# Interface mutations in an antibody Fv directed at a FeoA-like protein

The target is a ferrous iron transporter FeoA-like domain-containing protein.

Target sequence: MKLEDMKCGDTATVVTVSGSGQLRKRVLDLGLTRGTEVKMIRIAPLGDPVEIELRGYRLTVRKTEASVIELENLVSASDRTESGEAAL

Starting Fv, with VH and VL each numbered sequentially: VH: QVQLVQSGAEVKKPGASVKVSCKGSGYTFTEYDIHWVRQAPGQRLEWIGEITTNIGFTYYNQKFKGRVTLTVDISASTAYMELSSLRSEDTAVYYCARDSVFGGFRIPIVVWGQGTLVTVSS VL: DVVMTQSPLSLPVTPGEPASISCRSSQSLPAYLGLYLLNWYLQKPGQSPQLLIYGASNRFSGVPDRFSGSGSGTDFTLKISRVEAEDVGVYYCMQGRARPYTFGQGTKVEIK

In silico complex, binder last:
Amino acid sequence: MKLEDMKCGDTATVVTVSGSGQLRKRVLDLGLTRGTEVKMIRIAPLGDPVEIELRGYRLTVRKTEASVIELENLVSASDRTESGEAAL
Amino acid sequence: QVQLVQSGAEVKKPGASVKVSCKGSGYTFTEYDIHWVRQAPGQRLEWIGEITTNIGFTYYNQKFKGRVTLTVDISASTAYMELSSLRSEDTAVYYCARDSVFGGFRIPIVVWGQGTLVTVSS
Amino acid sequence: DVVMTQSPLSLPVTPGEPASISCRSSQSLPAYLGLYLLNWYLQKPGQSPQLLIYGASNRFSGVPDRFSGSGSGTDFTLKISRVEAEDVGVYYCMQGRARPYTFGQGTKVEIK
Repeated sequence: MKLEDMKCGDTATVVTVSGSGQLRKRVLDLGLTRGTEVKMIRIAPLGDPVEIELRGYRLTVRKTEASVIELENLVSASDRTESGEAAL
Repeated sequence: QVQLVQSGAEVKKPGASVKVSCKGSGYTFTEYDIHWVRQAPGQRLEWIGEITTNIGFTYYNQKFKGRVTLTVDISASTAYMELSSLRSEDTAVYYCARDSVFGGFRIPIVVWGQGTLVTVSS
Repeated sequence: DVVMTQSPLSLPVTPGEPASISCRSSQSLPAYLGLYLLNWYLQKPGQSPQLLIYGASNRFSGVPDRFSGSGSGTDFTLKISRVEAEDVGVYYCMQGRARPYTFGQGTKVEIK
């Protein structure tokens, strides 16, 4: 699955980064390495860019960068809509 | 110009609650988080928590867990901090602050409100 | 929690002289892509804090170039190359790497 499949508040884990050359290197340098947990924080109105939290940082990820990231273990934030309280 | 304007000073008795407001202007409110920080007289700054303004996710300093509630009203571009079960040691200036994004990284606590003095006395 | 320790706590200076303020963290603040989440603030008398330096070494917009930040790991420094009267106030460091975010005790800079 991909970052575009996540809604705000969802978490997932990086499986692999596909592609080649500079794009793959840039994505790995951002910390999107295998086993990294990511949380979707913000999605721009057109779906690009998105903001995620990982490793204690918040990063903006463009659609092109997101396209090479494979995710697993999606966990929905489905019950956190009314109170303004988040787990962590 | 980015601006955070807070509600006025409050005087409270021990055991009461206080709710401080923080209105953002000059930017898109839902694109930035709001942090809350306090400063007791002569003391260092202390982080209370933060709220993601788009969906209301909160992170609290465990010191205040159970007594502090952060909320937002998106339609009013306003964040709120409510602190309950007030004690004399809660006497402080309470600040809201907004983050910013530089080089793709979100930097916490960049733009500050003017502060709200909360005095707790019997 | 990460404890931030500043020194000195009081720094009287003569106008035109340099000033240096140290900030030490109780735990290493690991960089990501060269970015240390370490900020410096100035709180002038009667005002809110204002950001001077973010990411250990980056001047915030509008901050004079007499202010500079450096450091890595556990040791960070704010320097003022030539103190001016408008620079008086309390300087704080803050780590934004691990919640809860924590501030140093503050360094009061004043004209002697």

All structures and binding outcomes described here are computational predictions, not measurements.

## 1. VH Phe57→Arg/Tyr59→Phe

VH Phe57→Arg/Tyr59→Phe is predicted to weaken binding relative to the starting design. Originally, Phe57 in CDR-H2 rests against target Cys8, Gly9, Lys39, Arg80 and Ala86, while Tyr59 makes little contact. An arginine may be repelled by the two basic residues, but the variant has no reliable pose, and neither mutation can be blamed alone.

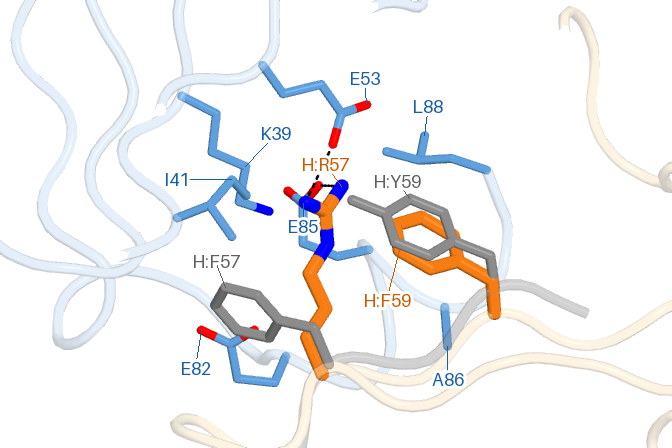
VH Phe57→Arg/Tyr59→Phe near target Lys39, Ile41 and Glu53, with old side chains gray, new ones orange and target residues blue. Dashes in these pictures mark polar contacts in a single prediction; the text goes by what most predictions agree on, which may be fewer bonds.

## 2. VH Phe57→Glu

VH Phe57→Glu scores above the starting design and becomes the running best. Aromatic packing gives way to salt bridges with target Lys39 and Arg80, suggesting that this basic patch prefers a complementary charge. Elsewhere, the VH Glu31 backbone gains a hydrogen bond to target Arg42, and VH Thr52 gains one to target Arg58.

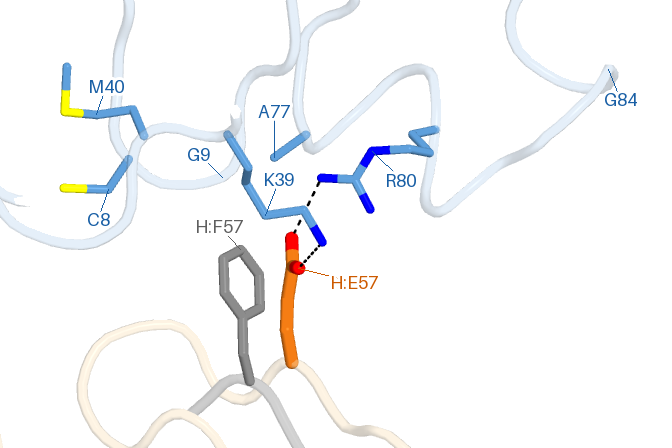
VH Phe57→Glu with target Cys8, Gly9, Lys39 and Arg80.

## 3. VH Asp33→Leu

With VH Asp33→Leu, predicted binding is sharply reduced. The CDR-H1 aspartate forms salt bridges with both target Arg42 and Arg58, whereas the leucine variant cannot be placed with confidence. A hydrophobic side chain probably leaves these neighboring positive charges poorly compensated.

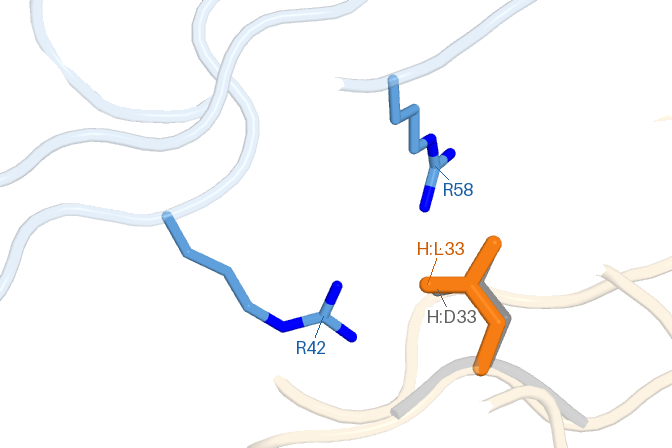
VH Asp33→Leu, superimposed on the earlier design's pose, beside target Arg42 and Arg58.

## 4. VH Gly104→Arg

VH Gly104→Arg, in CDR-H3, is predicted to strengthen binding and is carried forward. Arginine keeps glycine's main-chain hydrogen bond with target Thr60, adds another to that backbone, lies against target Leu30 and forms a salt bridge with Glu65. These additions appear to outweigh the nearby positive charge of target Arg26.

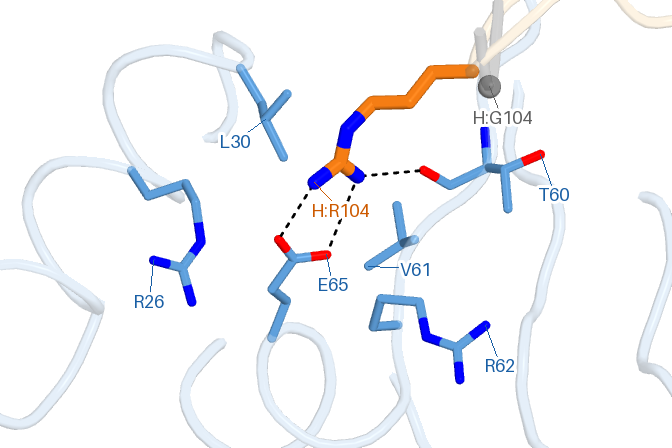
VH Gly104→Arg among target Arg26, Leu30, Thr60 and Glu65.

## 5. VH Thr52→Asp/VL Arg99→Asp

The VH Thr52→Asp/VL Arg99→Asp variant is expected to be a much weaker binder than the running best. Beforehand, Thr52 hydrogen-bonds to target Arg58, and Arg99 in CDR-L3 pairs with target Glu53. Reversing the VL charge could turn attraction into repulsion, although the mutations are not separated and no dependable pose emerges.

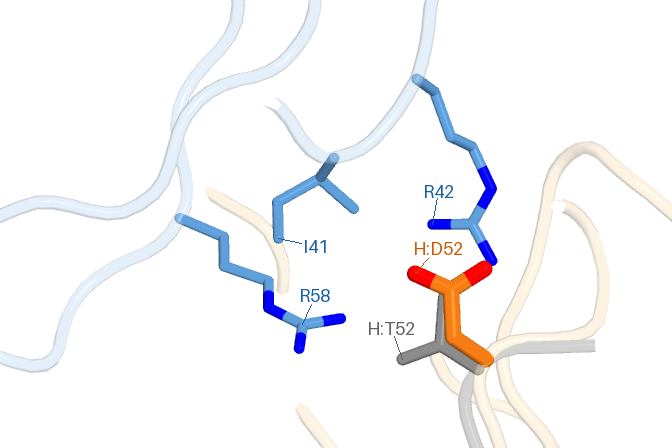
VH Thr52→Asp beside target Ile41, Arg42 and Arg58.

## 6. VL Leu37→Ile

Predicted binding is essentially unchanged by VL Leu37→Ile, which is not retained. Either isomer at this CDR-L1 position contacts target Tyr57. The backbones of VL Tyr32 and Leu35 lose their hydrogen bonds to that tyrosine at no evident cost.

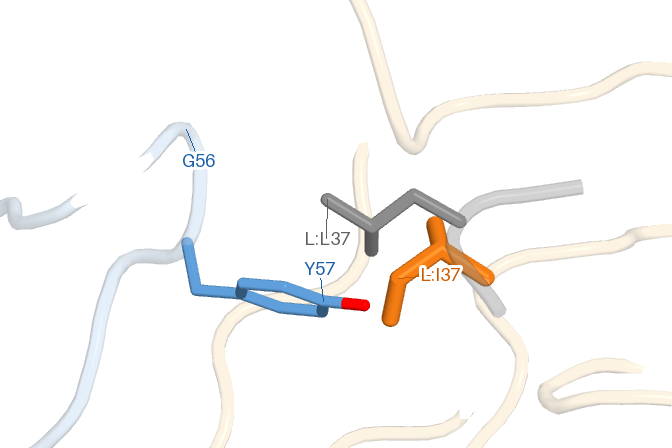
VL Leu37→Ile next to target Gly56 and Tyr57.

## 7. VH Glu57→Trp/Arg104→His

VH Glu57→Trp/Arg104→His is predicted to diminish binding. Tryptophan trades two salt bridges for packing against target Gly9, Lys39 and Ile41. Histidine still reaches target Leu30 and Thr60, but offers Glu65 a hydrogen bond in place of a salt bridge. Lost charge pairing at either site plausibly explains the decline.

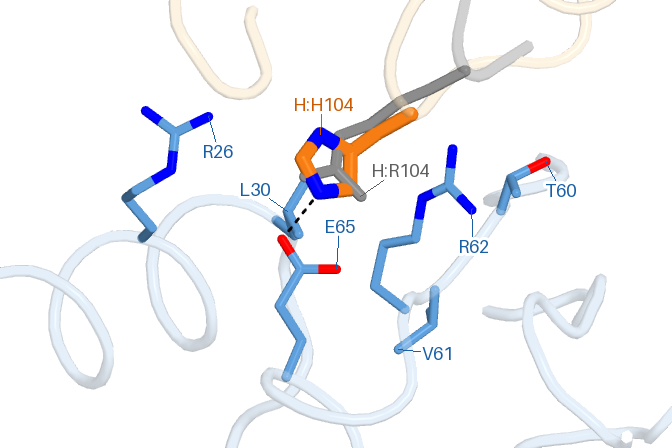
VH Arg104→His with target Leu30, Thr60 and Glu65.

## 8. VH Thr52→Trp

VH Thr52→Trp scores far below the running best. The hydrogen bond to target Arg58 is replaced by packing against Lys39 and Ile41, and VL Tyr32 no longer packs against target Leu30. The indole may be too bulky for this CDR-H2 site, though the contacts alone do not explain so large a loss.

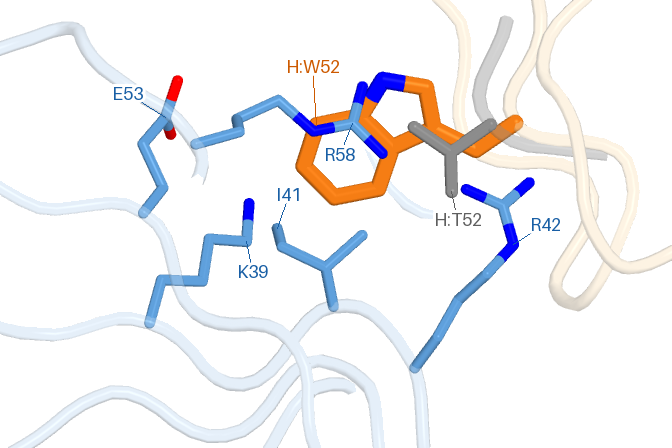
VH Thr52→Trp among target Lys39, Ile41 and Arg58.

## 9. VH Thr52→Glu/Arg104→Tyr

For VH Thr52→Glu/Arg104→Tyr, predicted binding is reduced. Glutamate forms salt bridges with target Lys39 and Arg58, but tyrosine preserves only the main-chain bond with target Thr60. Losing arginine's side-chain contacts may outweigh the new ion pairs, or the glutamate may itself fit poorly.

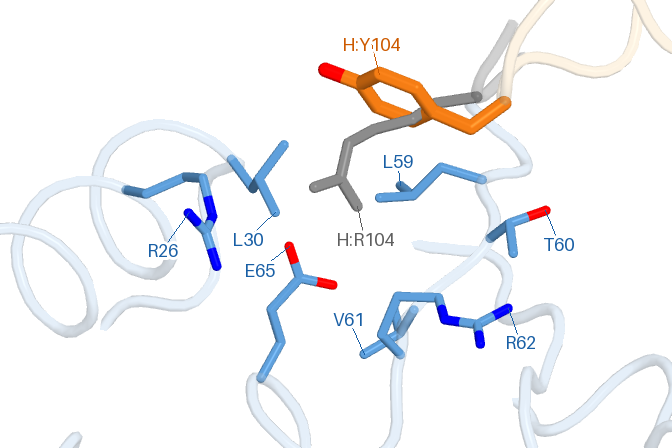
VH Arg104→Tyr near target Leu30, Leu59, Thr60 and Glu65.

## 10. VH Thr52→His

VH Thr52→His scores about level with the running best, so threonine stays. Histidine contacts target Ile41 instead of bonding to Arg58, which also loses its salt bridge with VH Glu50. The threonine hydrogen bond thus seems dispensable, supporting size as the difficulty with tryptophan.

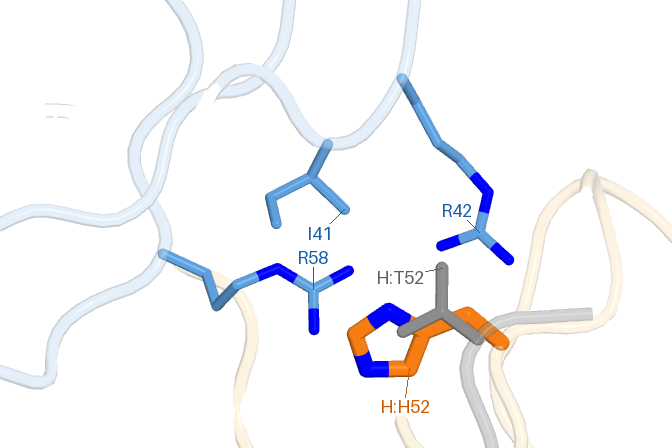
VH Thr52→His beside target Ile41, Arg42 and Arg58.

## 11. VH Phe105→Val

VH Phe105→Val leaves predicted binding much the same and is not kept. The CDR-H3 phenylalanine lies against target Tyr57, which valine only grazes, and two VL backbone hydrogen bonds to that tyrosine also disappear. The aromatic ring apparently contributes little.

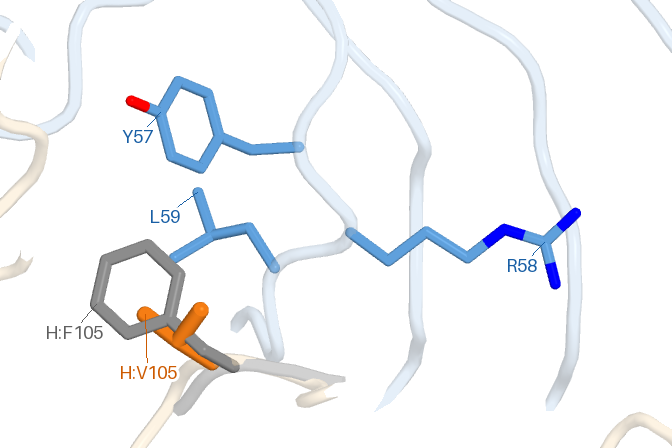
VH Phe105→Val with target Tyr57, Arg58 and Leu59.

## 12. VH Asn54→Gln/Arg106→Lys

No appreciable change in binding is predicted for VH Asn54→Gln/Arg106→Lys, and the running best stands. The longer amide moves its hydrogen bond from the backbone of target Ile41 to that of Ile43. Lysine retains arginine's salt bridge with target Glu51 and its main-chain bond with Arg58, which may explain the tolerance.

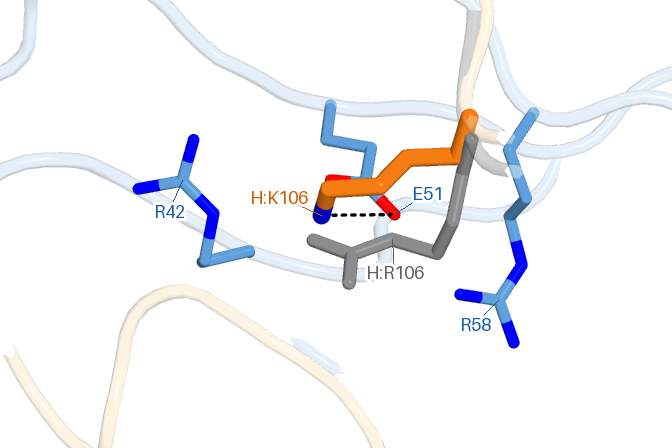
VH Arg106→Lys among target Arg42, Glu51 and Arg58.

## 13. VH Glu31→Ser/VL Leu33→Asn

VH Glu31→Ser/VL Leu33→Asn is expected to bind about as well as the running best and is not adopted. Serine lacks the earlier backbone hydrogen bond to target Arg42, and asparagine gives up leucine's packing against target Leu30. A new hydrogen bond from VH Asn54 to target Arg42 may partly compensate.

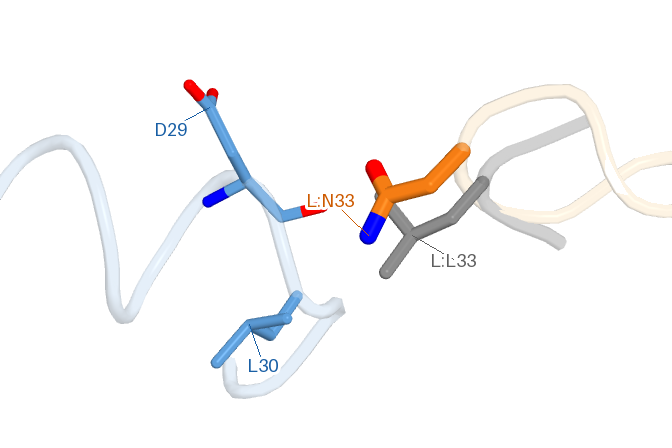
VL Leu33→Asn near target Asp29 and Leu30.

## 14. VH Glu57→Ala/Arg104→Val

The VH Glu57→Ala/Arg104→Val variant is expected to be a weaker binder. These short, neutral side chains forfeit the salt bridges to target Lys39, Arg80 and Glu65, while the main-chain bond with Thr60 survives. As in trial 7, the result suggests that charge pairing matters without apportioning the loss.

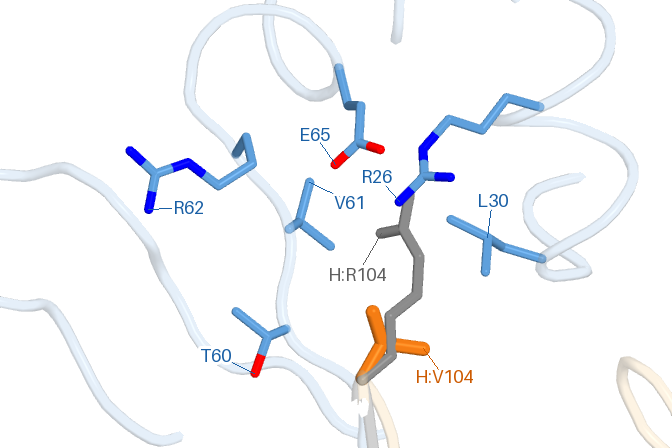
VH Arg104→Val with target Leu30, Thr60 and Glu65.

## 15. VH Thr30→Trp/Asn54→Tyr

VH Thr30→Trp/Asn54→Tyr is predicted to weaken binding. Tryptophan in CDR-H1 adds contact with target Pro45, and tyrosine settles against target Cys8 and Arg42. However, VH Glu31 and Tyr32 lose backbone hydrogen bonds to that arginine, and VH Glu57 loses its salt bridge with target Arg80. The added bulk may disturb the surrounding polar network.

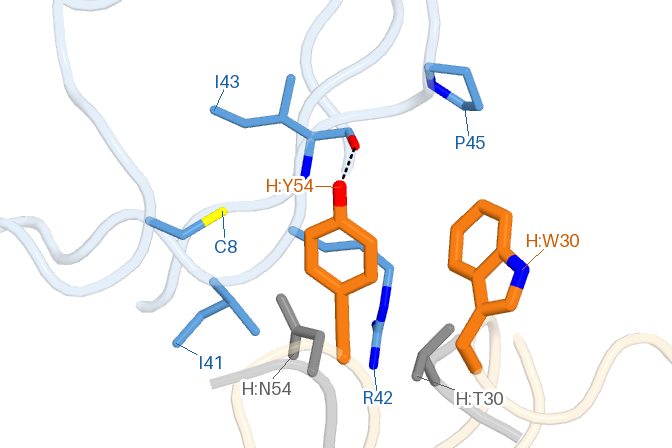
VH Thr30→Trp/Asn54→Tyr beside target Cys8, Arg42, Ile43 and Pro45.

## 16. VH Phe105→Ile/VL Tyr32→Val

VH Phe105→Ile/VL Tyr32→Val is predicted to boost binding, and both mutations are kept. Isoleucine scarcely contacts the target. Valine in CDR-L1 still packs against target Tyr57 but sheds tyrosine's hydrogen bonds and other packing. Meanwhile, VL Leu33 reaches target Leu59, and VH Asn54 gains a hydrogen bond to target Arg42. Smaller side chains may let the loops seat better, but the contacts do not clearly explain the gain, and neither mutation is tested alone.

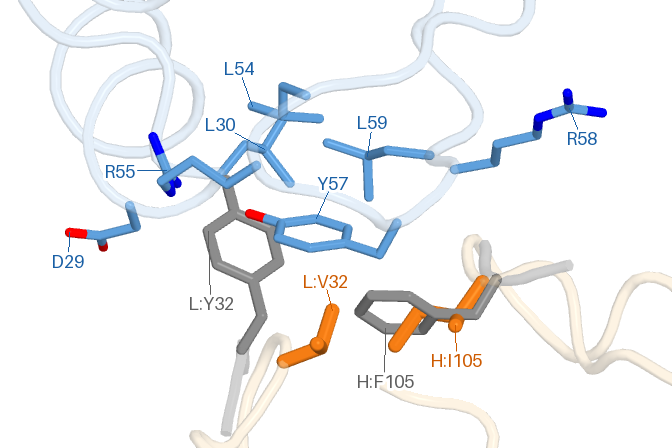
VH Phe105→Ile/VL Tyr32→Val among target Leu30, Tyr57, Arg58 and Leu59.

## The best design and what the target favors

The best design combines VH Phe57→Glu/Gly104→Arg/Phe105→Ile with VL Tyr32→Val. Its interface is confidently modelled, and it is expected to be a far stronger binder than the starting Fv.

Final Fv: VH: QVQLVQSGAEVKKPGASVKVSCKGSGYTFTEYDIHWVRQAPGQRLEWIGEITTNIGETYYNQKFKGRVTLTVDISASTAYMELSSLRSEDTAVYYCARDSVFGRIRIPIVVWGQGTLVTVSS VL: DVVMTQSPLSLPVTPGEPASISCRSSQSLPAVLGLYLLNWYLQKPGQSPQLLIYGASNRFSGVPDRFSGSGSGTDFTLKISRVEAEDVGVYYCMQGRARPYTFGQGTKVEIK

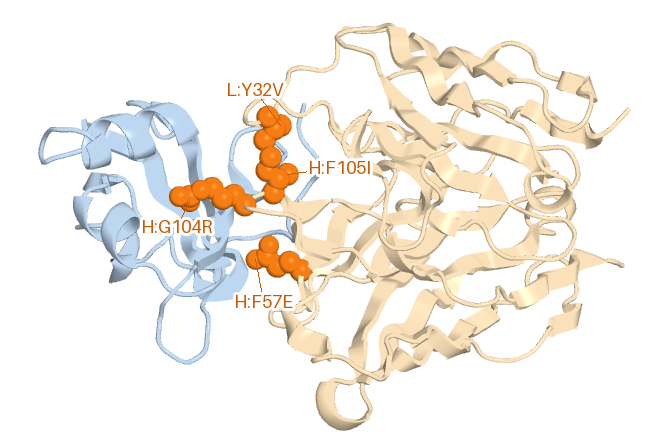
The final complex, with the target pale blue, the binder pale orange and side chains that differ from the start as orange spheres.

The predictions chiefly favor locally matched charges. VH positions 33 and 57 call for acidic side chains, the first facing target Arg42 and Arg58, the second Lys39 and Arg80. Arginine suits VH 104, where it reaches target Glu65 while packing against Leu30 and Leu59. Either arginine or lysine at VH 106 pairs with target Glu51, and VL Arg99 pairs with target Glu53. Main-chain hydrogen bonds from VH 104 and 106 also tie CDR-H3 to the target strand bearing Arg58 and Thr60.

Around target Tyr57, the predictions favor modest aliphatic residues at VH 105 and VL 32, taken together, over the original aromatic pair. They argue against removing the VH 33 charge or placing tryptophan at VH 52. On the less direct evidence of paired mutations, they also disfavor neutral replacements for VH Arg104, a positive charge at VH 57, a negative one at VL 99, and large aromatics at VH 30 and 54.